Biochemist: The target is Plasmid-related protein: MRKKDHKMALRYDALQDYCDDPARTGDVQVILYAHYWKGFALAVLDGTTEHPVMDDKGRPYRFRTVEMALAELANISYLSDRIIIDRRMWWP

The starting nanobody, numbered sequentially like the target, is: QLQLVESGGGLVQAGGSLRLSCTASGSTIAMGWFRQGPGKEREFVAYISLIFEFTYYADSVKGRFTISRDNAKNTLYLQMNSLKSEDTAVYYCAAYGTSETSKRVWGKGTRVTVSS

Modelled complex:
Amino acid sequence: MRKKDHKMALRYDALQDYCDDPARTGDVQVILYAHYWKGFALAVLDGTTEHPVMDDKGRPYRFRTVEMALAELANISYLSDRIIIDRRMWWP
Amino acid sequence: QLQLVESGGGLVQAGGSLRLSCTASGSTIAMGWFRQGPGKEREFVAYISLIFEFTYYADSVKGRFTISRDNAKNTLYLQMNSLKSEDTAVYYCAAYGTSETSKRVWGKGTRVTVSS
């Protein structure tokens, strides 16, 4: 069943602590939203709740390339090994 | 089932302005505009990402058109200024709903005619 629940944004520098919560029973799913000319904006999905991830200035946390996303996210425990690339916002 | 209804098209003189509206029947993660001129293929005009508030414009309309959204009304706007005859087209609203499996949905279009 698809969900519409969007929660408060997470800061990137708090993402590891979010993923480390011992009450969590499953890995956090990564979604990379591809935007034409804007790179890949990061969100995480925890069960049915999706959190956009923001930088320290409250702007979407973005990677220029998927390779950069993989390298940086490798430092965060308990992220799912499967990453969703969502291209619905890639519009030309 | 997400549905989109466009309005605001009409006849306007070159150099004039027009505002198009598109109301969605439910929540969306992205909305945008395409257009199809006489004898042409449908082309991208502008979009807005509603999760991240990114906007992007086709080069042919950049600086003249502004896309915006009223979240309370689920309504997308396209403010078209400095209209040219080449802007004559049927303008289509497009959107994705919030479902992971959603497909792009299209409105029926609203006609804009720019006379010289």

Structural biologist: Everything said here about structures and binding comes from computed predictions, not measurements.

Biochemist: What does T55I do?

Structural biologist: The binder's Thr55 only grazes the target's Lys38. The change is predicted to be neutral, so the starting design stays. Isoleucine makes the same glancing contact, apparently adding little.

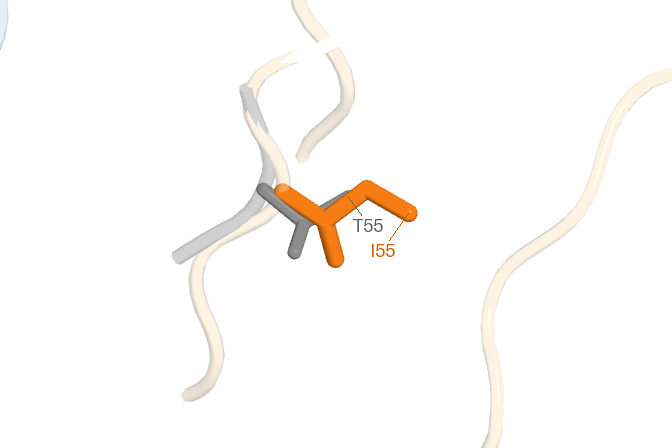
T55I, with no target residue near enough to draw; close-ups show the old side chain in gray, the new in orange and target residues in blue. These views use one predicted model apiece and draw its polar contacts as dashes; the discussion ignores those that don't recur across predictions.

Biochemist: How about G32W+T98E?

Structural biologist: Gly32 lightly touches the target's Trp91, and Thr98 its Lys3. This design ranks worse. No reliable binding arrangement emerges, so contacts cannot explain it, though tryptophan may be too bulky to replace glycine.

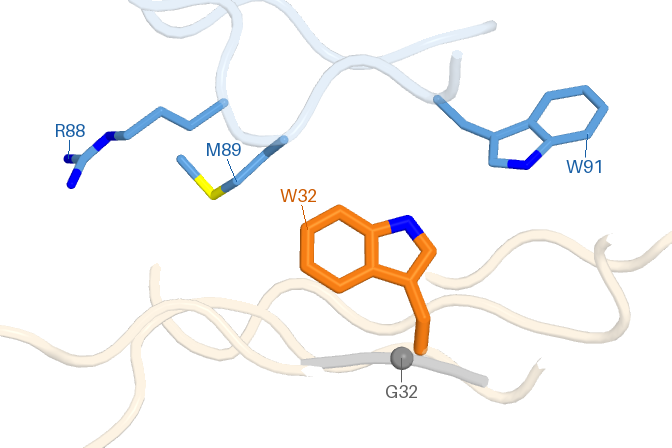
G32W beside the target's Arg88, Met89 and Trp91.

Biochemist: And F54E?

Structural biologist: Phe54 lies against the target's His35, Lys38, Ala41, Pro60 and Arg62. The design is predicted to bind far more tightly and becomes the best design so far. Glu54 keeps the Pro60 contact and forms a salt bridge with Arg62, suggesting that this basic patch prefers a carboxylate to a ring. The binder's Ser49 loses its hydrogen bond to His35, but its Tyr56 gains one to Arg62, while Ile29 and Ala30 pick up the target's Arg88 and Met89, respectively.

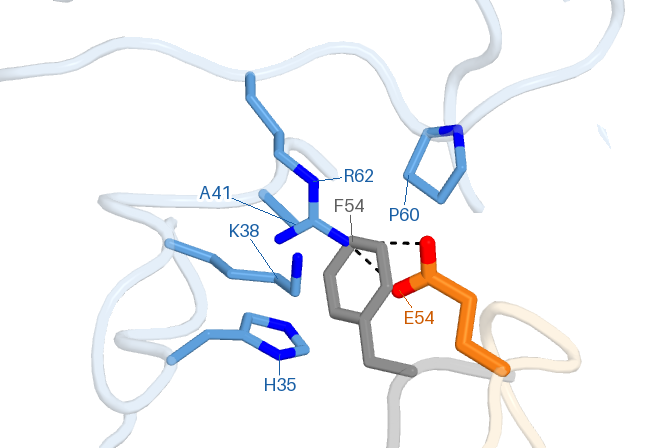
F54E among the target's His35, Lys38, Ala41, Pro60 and Arg62.

Biochemist: With Glu54 in place, what does G97Y do?

Structural biologist: Gly97 brushes the target's Arg88. The design ranks about the same, and the change is not kept. Tyrosine hardly engages Arg88 either, and the binder's Ser102 loses its hydrogen bond to that residue.

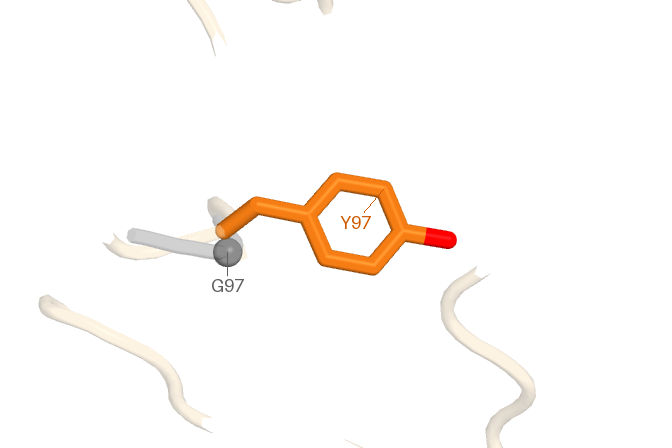
G97Y, with no target residue close enough to show.

Biochemist: What about E53Y+Y56N?

Structural biologist: Glu53 rests against the target's His6, while Tyr56 hydrogen-bonds to its His35 and Arg62 and contacts Lys38. The pair is predicted to be neutral and is left behind. Tyr53 finds no steady partner, Asn56 only skims Lys38, and the binder's Tyr47 loses its hold on the target's Met89. The contacts don't explain why these losses are tolerated.

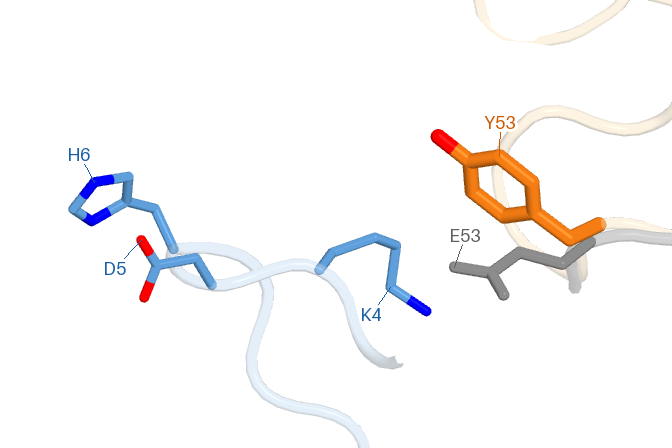
E53Y near the target's Lys4, Asp5 and His6.

Biochemist: How does E100L fare?

Structural biologist: Glu100 sits at the edge of the target's Leu45, Ile84 and Arg88. The design ranks better, so Leu100 is carried forward. It lightly touches those residues plus Ile31 and Asp86, while the binder's Ile51 trades the target's Met89 for Glu50. Leucine probably suits this partly hydrophobic patch, and it removes a negative charge near Asp86.

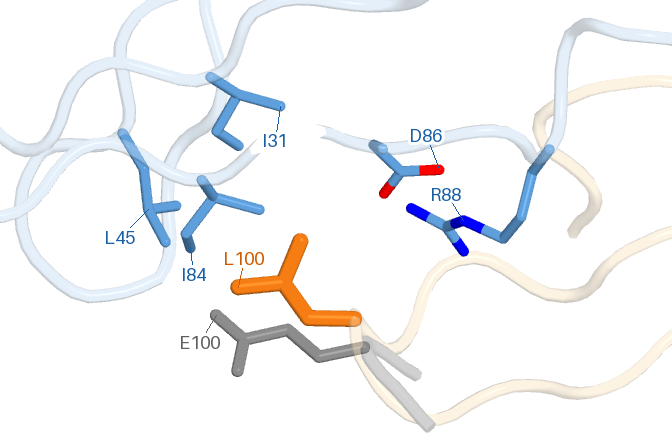
E100L with the target's Ile31, Leu45, Ile84, Asp86 and Arg88.

Biochemist: What happens with G32I+I51H?

Structural biologist: Gly32 just reaches the target's Trp91, and Ile51 nestles against its Tyr33, Glu50 and Pro52. The pair ranks far worse than the best design so far. The binder cannot be placed with confidence; crowding at 32 or lost hydrophobic packing at 51 could be responsible.

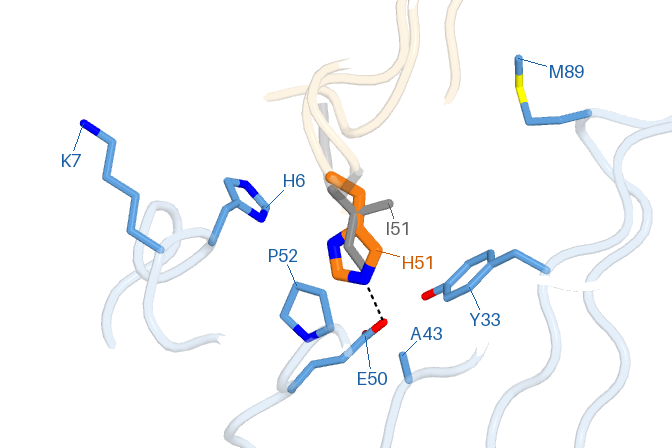
I51H amid target residues including Tyr33, Glu50, Pro52 and Met89.

Biochemist: And Y47R?

Structural biologist: Tyr47 leans on the target's Met89 and Trp91 and hydrogen-bonds to the Met89 backbone. The design is predicted to bind more weakly. Arginine retains only Trp91, so a flexible, charged side chain seems a poor substitute for a ring on this nonpolar surface.

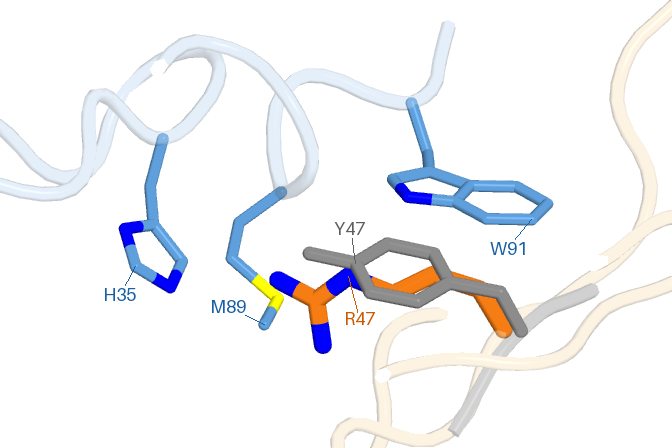
Y47R beside the target's His35, Met89 and Trp91.

Biochemist: What does F52Y do?

Structural biologist: The binder's Phe52 contacts the target's Tyr33, Ala41, Leu42, Pro52 and Pro60. Tyrosine ranks worse. It hydrogen-bonds to the Leu42 backbone and reaches the target's Met54, but the binder's Ile51 loses the target's Glu50. Perhaps the new bond does not repay the cost of accommodating a hydroxyl.

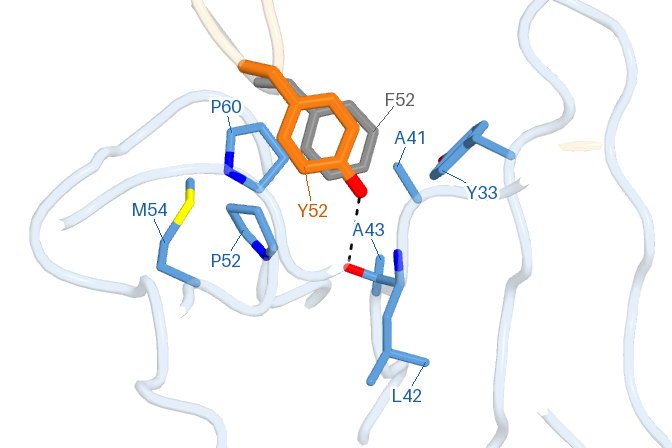
F52Y with target residues including Tyr33, Leu42, Pro52 and Met54.

Biochemist: How about I51E+F52M?

Structural biologist: Ile51 and Phe52 together cover the target's Tyr33, Ala41, Leu42, Glu50, Pro52 and Pro60. The pair is predicted to be strongly deleterious. Neither new residue holds a steady contact, the binder shifts, and its Glu54 switches salt bridges from the target's Arg62 to Lys38. A hydrophobic anchor is probably lost, though neither change can be blamed alone.

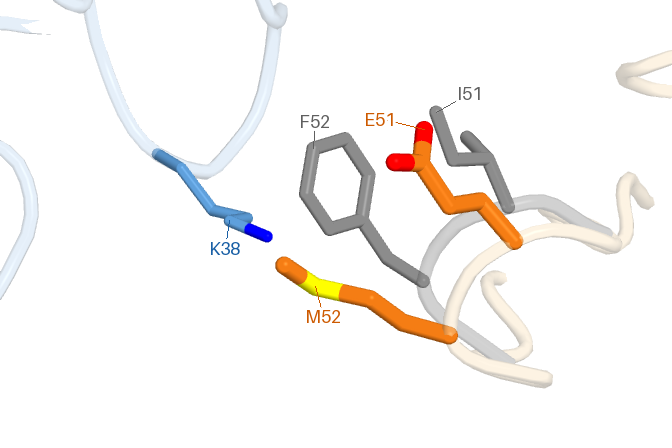
I51E+F52M with the target's Lys38, the old binder overlaid on the new pose.

Biochemist: And T28S?

Structural biologist: Thr28 has no consistent contact with the target. The ranking is essentially unchanged, and threonine stays. Serine makes none either, which probably explains the indifference.

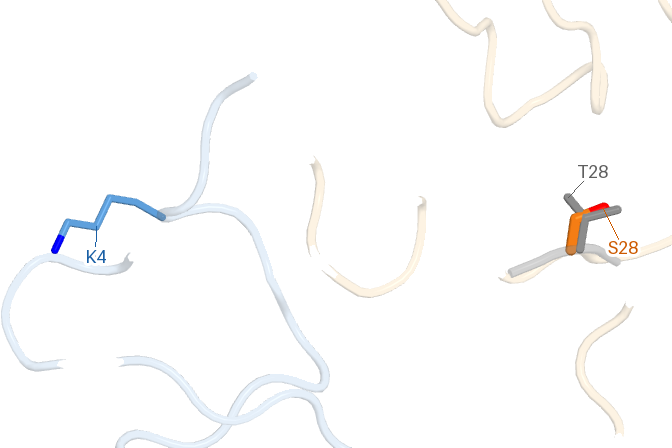
T28S near the target's Lys4.

Biochemist: What comes of I51V+G97K?

Structural biologist: Ile51 meets the target's Tyr33, Glu50 and Pro52, and the Gly97 backbone now hydrogen-bonds to its Arg88. This design ranks far worse. Lys97 preserves that bond, while Val51 touches Tyr33 and Met89 on the target. Valine may be too short, or lysine unwelcome near arginine; the pair cannot separate these explanations.

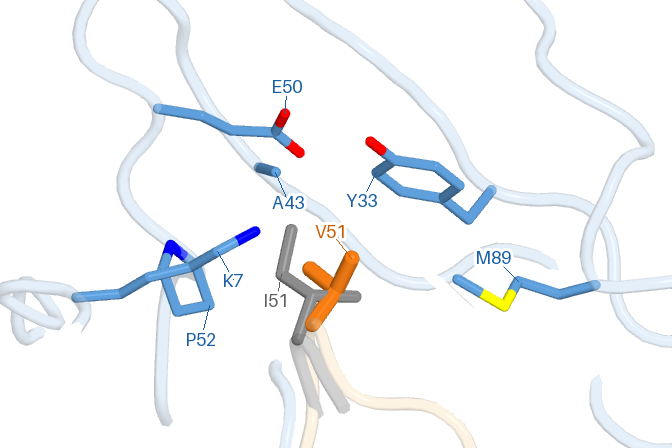
I51V among target residues including Tyr33, Glu50, Pro52 and Met89.

Biochemist: What about Y47F+I51L?

Structural biologist: Tyr47 contacts the target's Met89 and Trp91, with a hydrogen bond to the Met89 backbone, and Ile51 contacts its Tyr33, Glu50 and Pro52. Predicted to bind more tightly, this becomes the best design so far. Phe47 keeps the packing without the bond, Leu51 keeps isoleucine's partners, and both Leu51 and the binder's Phe52 gain Met89. Fuller hydrophobic packing around that methionine is the likely reason, with credit going to the pair.

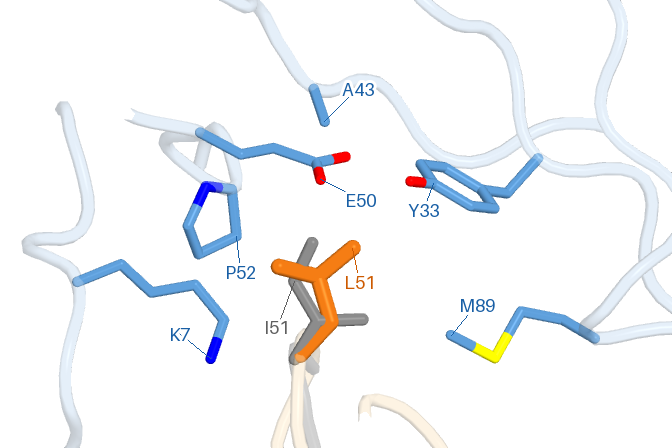
I51L among target residues including Tyr33, Glu50, Pro52 and Met89.

Biochemist: How does T98N fare on that background?

Structural biologist: Thr98 only skims the target's Arg88. The change is predicted to be neutral and is not adopted. Asparagine is equally peripheral, so swapping these polar side chains seems to matter little.

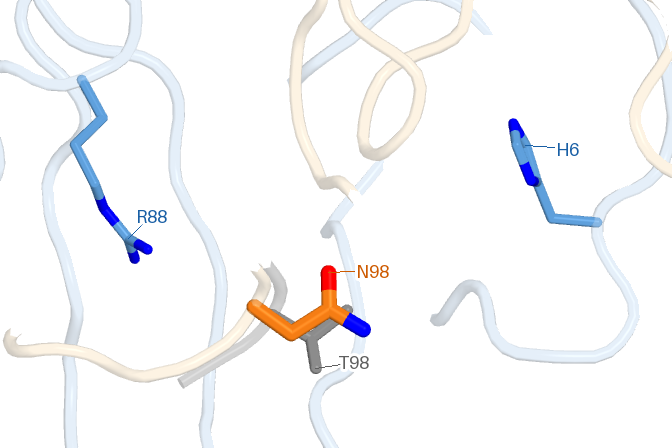
T98N with the target's His6 and Arg88.

Biochemist: And M31D+E53M?

Structural biologist: Met31 grazes the target's Trp91, and Glu53 its Arg2, Lys3 and Asp5. The design is predicted to bind far more weakly. Asp31 forms a salt bridge with the target's Arg88 and Met53 meets its His6, but the binder moves: Ile29 loses Arg88, and both Ile29 and Ala30 lose the target's Met89. Those losses may outweigh the gains.

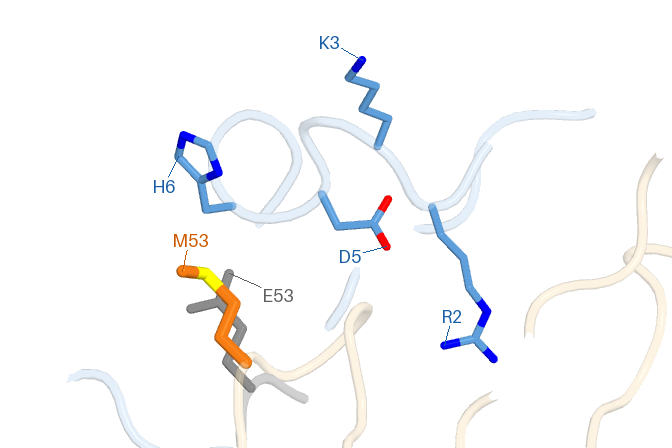
E53M near the target's Arg2, Lys3, Asp5 and His6.

Biochemist: What does A30L+S49N do?

Structural biologist: Ala30 sits against the target's Met89 and Trp91, and Ser49 against Met89. Together the changes rank worse. Both larger residues keep those partners, and some contacts appear elsewhere, but the binder's Ile29, Phe47 and Phe52 lose the target's Arg88, Met89 and His35, respectively. Extra bulk may unsettle the surrounding fit.

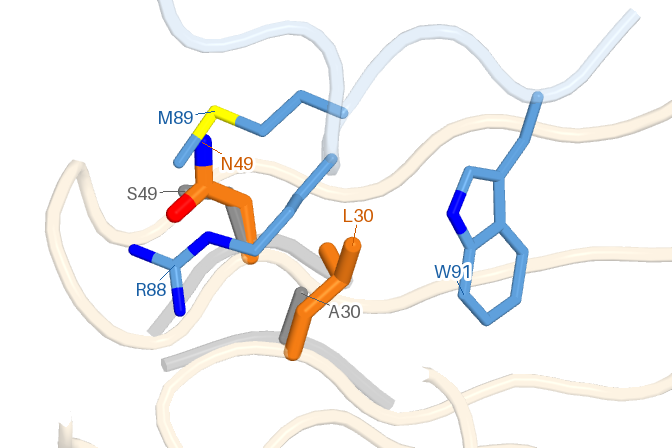
A30L+S49N beside the target's Arg88, Met89 and Trp91.

Biochemist: How about I29L+S102F?

Structural biologist: Ile29 contacts the target's Arg88 and Met89, and Ser102 hydrogen-bonds to Arg88. The pair is predicted to be deleterious. Leu29 adds the target's Tyr33, but Phe102 has no lasting contact, making the lost hydrogen bond a plausible cause.

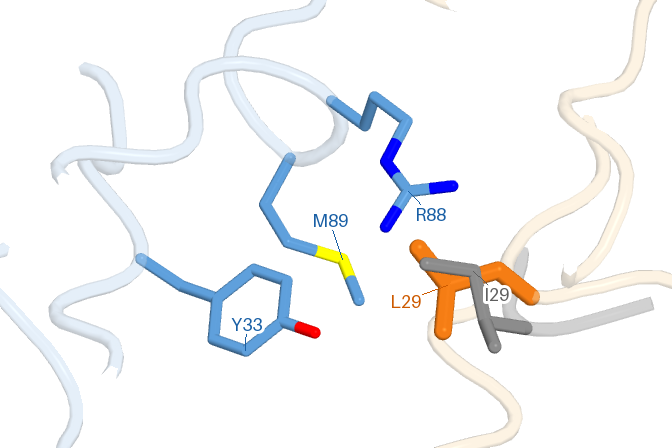
I29L with the target's Tyr33, Arg88 and Met89.

Biochemist: And F52I?

Structural biologist: Phe52 now touches the target's Tyr33, His35, Ala41, Leu42, Pro52, Pro60 and Met89. Isoleucine ranks far worse. The binder repositions, leaving Ile52 against the target's His35, Pro60 and Arg62. A smaller, branched side chain probably cannot fill the space that the flat ring occupies.

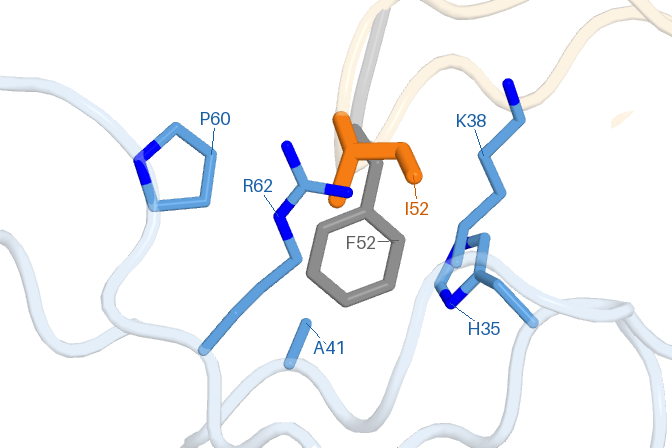
F52I with the target's His35, Lys38, Ala41, Pro60 and Arg62, the old binder overlaid on the new pose.

Biochemist: Which design is best overall?

Structural biologist: The one carrying Y47F+I51L+F54E+E100L. It ranks far better than the start, and its interface is predicted with confidence. Its sequence is: QLQLVESGGGLVQAGGSLRLSCTASGSTIAMGWFRQGPGKEREFVAFISLLFEETYYADSVKGRFTISRDNAKNTLYLQMNSLKSEDTAVYYCAAYGTSLTSKRVWGKGTRVTVSS

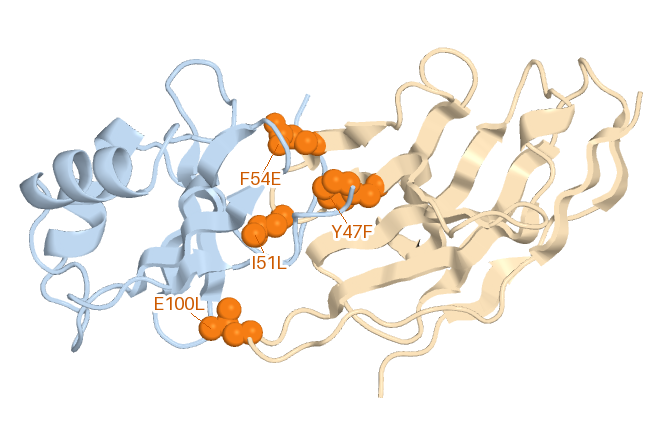
The final complex, with the target pale blue, the binder pale orange and side chains that differ from the start as orange spheres.

Biochemist: So what does this target want from a binder?

Structural biologist: The predictions favor a hydrophobic anchor around the target's Tyr33 and Pro52, supplied by the binder's Leu51 and Phe52. Phenylalanine outranks both tyrosine and isoleucine at 52, while the support for Leu51 comes jointly with Phe47. They also favor glutamate at 54, facing the target's Arg62, and leucine at 100, near its Leu45 and Ile84.

The target's loop from Arg88 to Pro92 carries much of the remaining interface. An aromatic ring at binder position 47 and a small Ala30 cover Met89 and Trp91, with the binder's Phe34, Phe44 and Tyr96 also meeting that tryptophan. Arg88 hydrogen-bonds to the binder's Ser102 and its backbone at 97 and 99.

The predictions argue against arginine at 47 and against replacing Phe52. Less certainly, since these changes come in pairs, they disfavor bulk at 30, 32, 49 or 102, shorter or polar residues at 51, and aspartate at 31. Single changes at 28, 55 and 98 make little difference, and a new hydrogen bond or salt bridge seems a poor trade when it disturbs existing packing.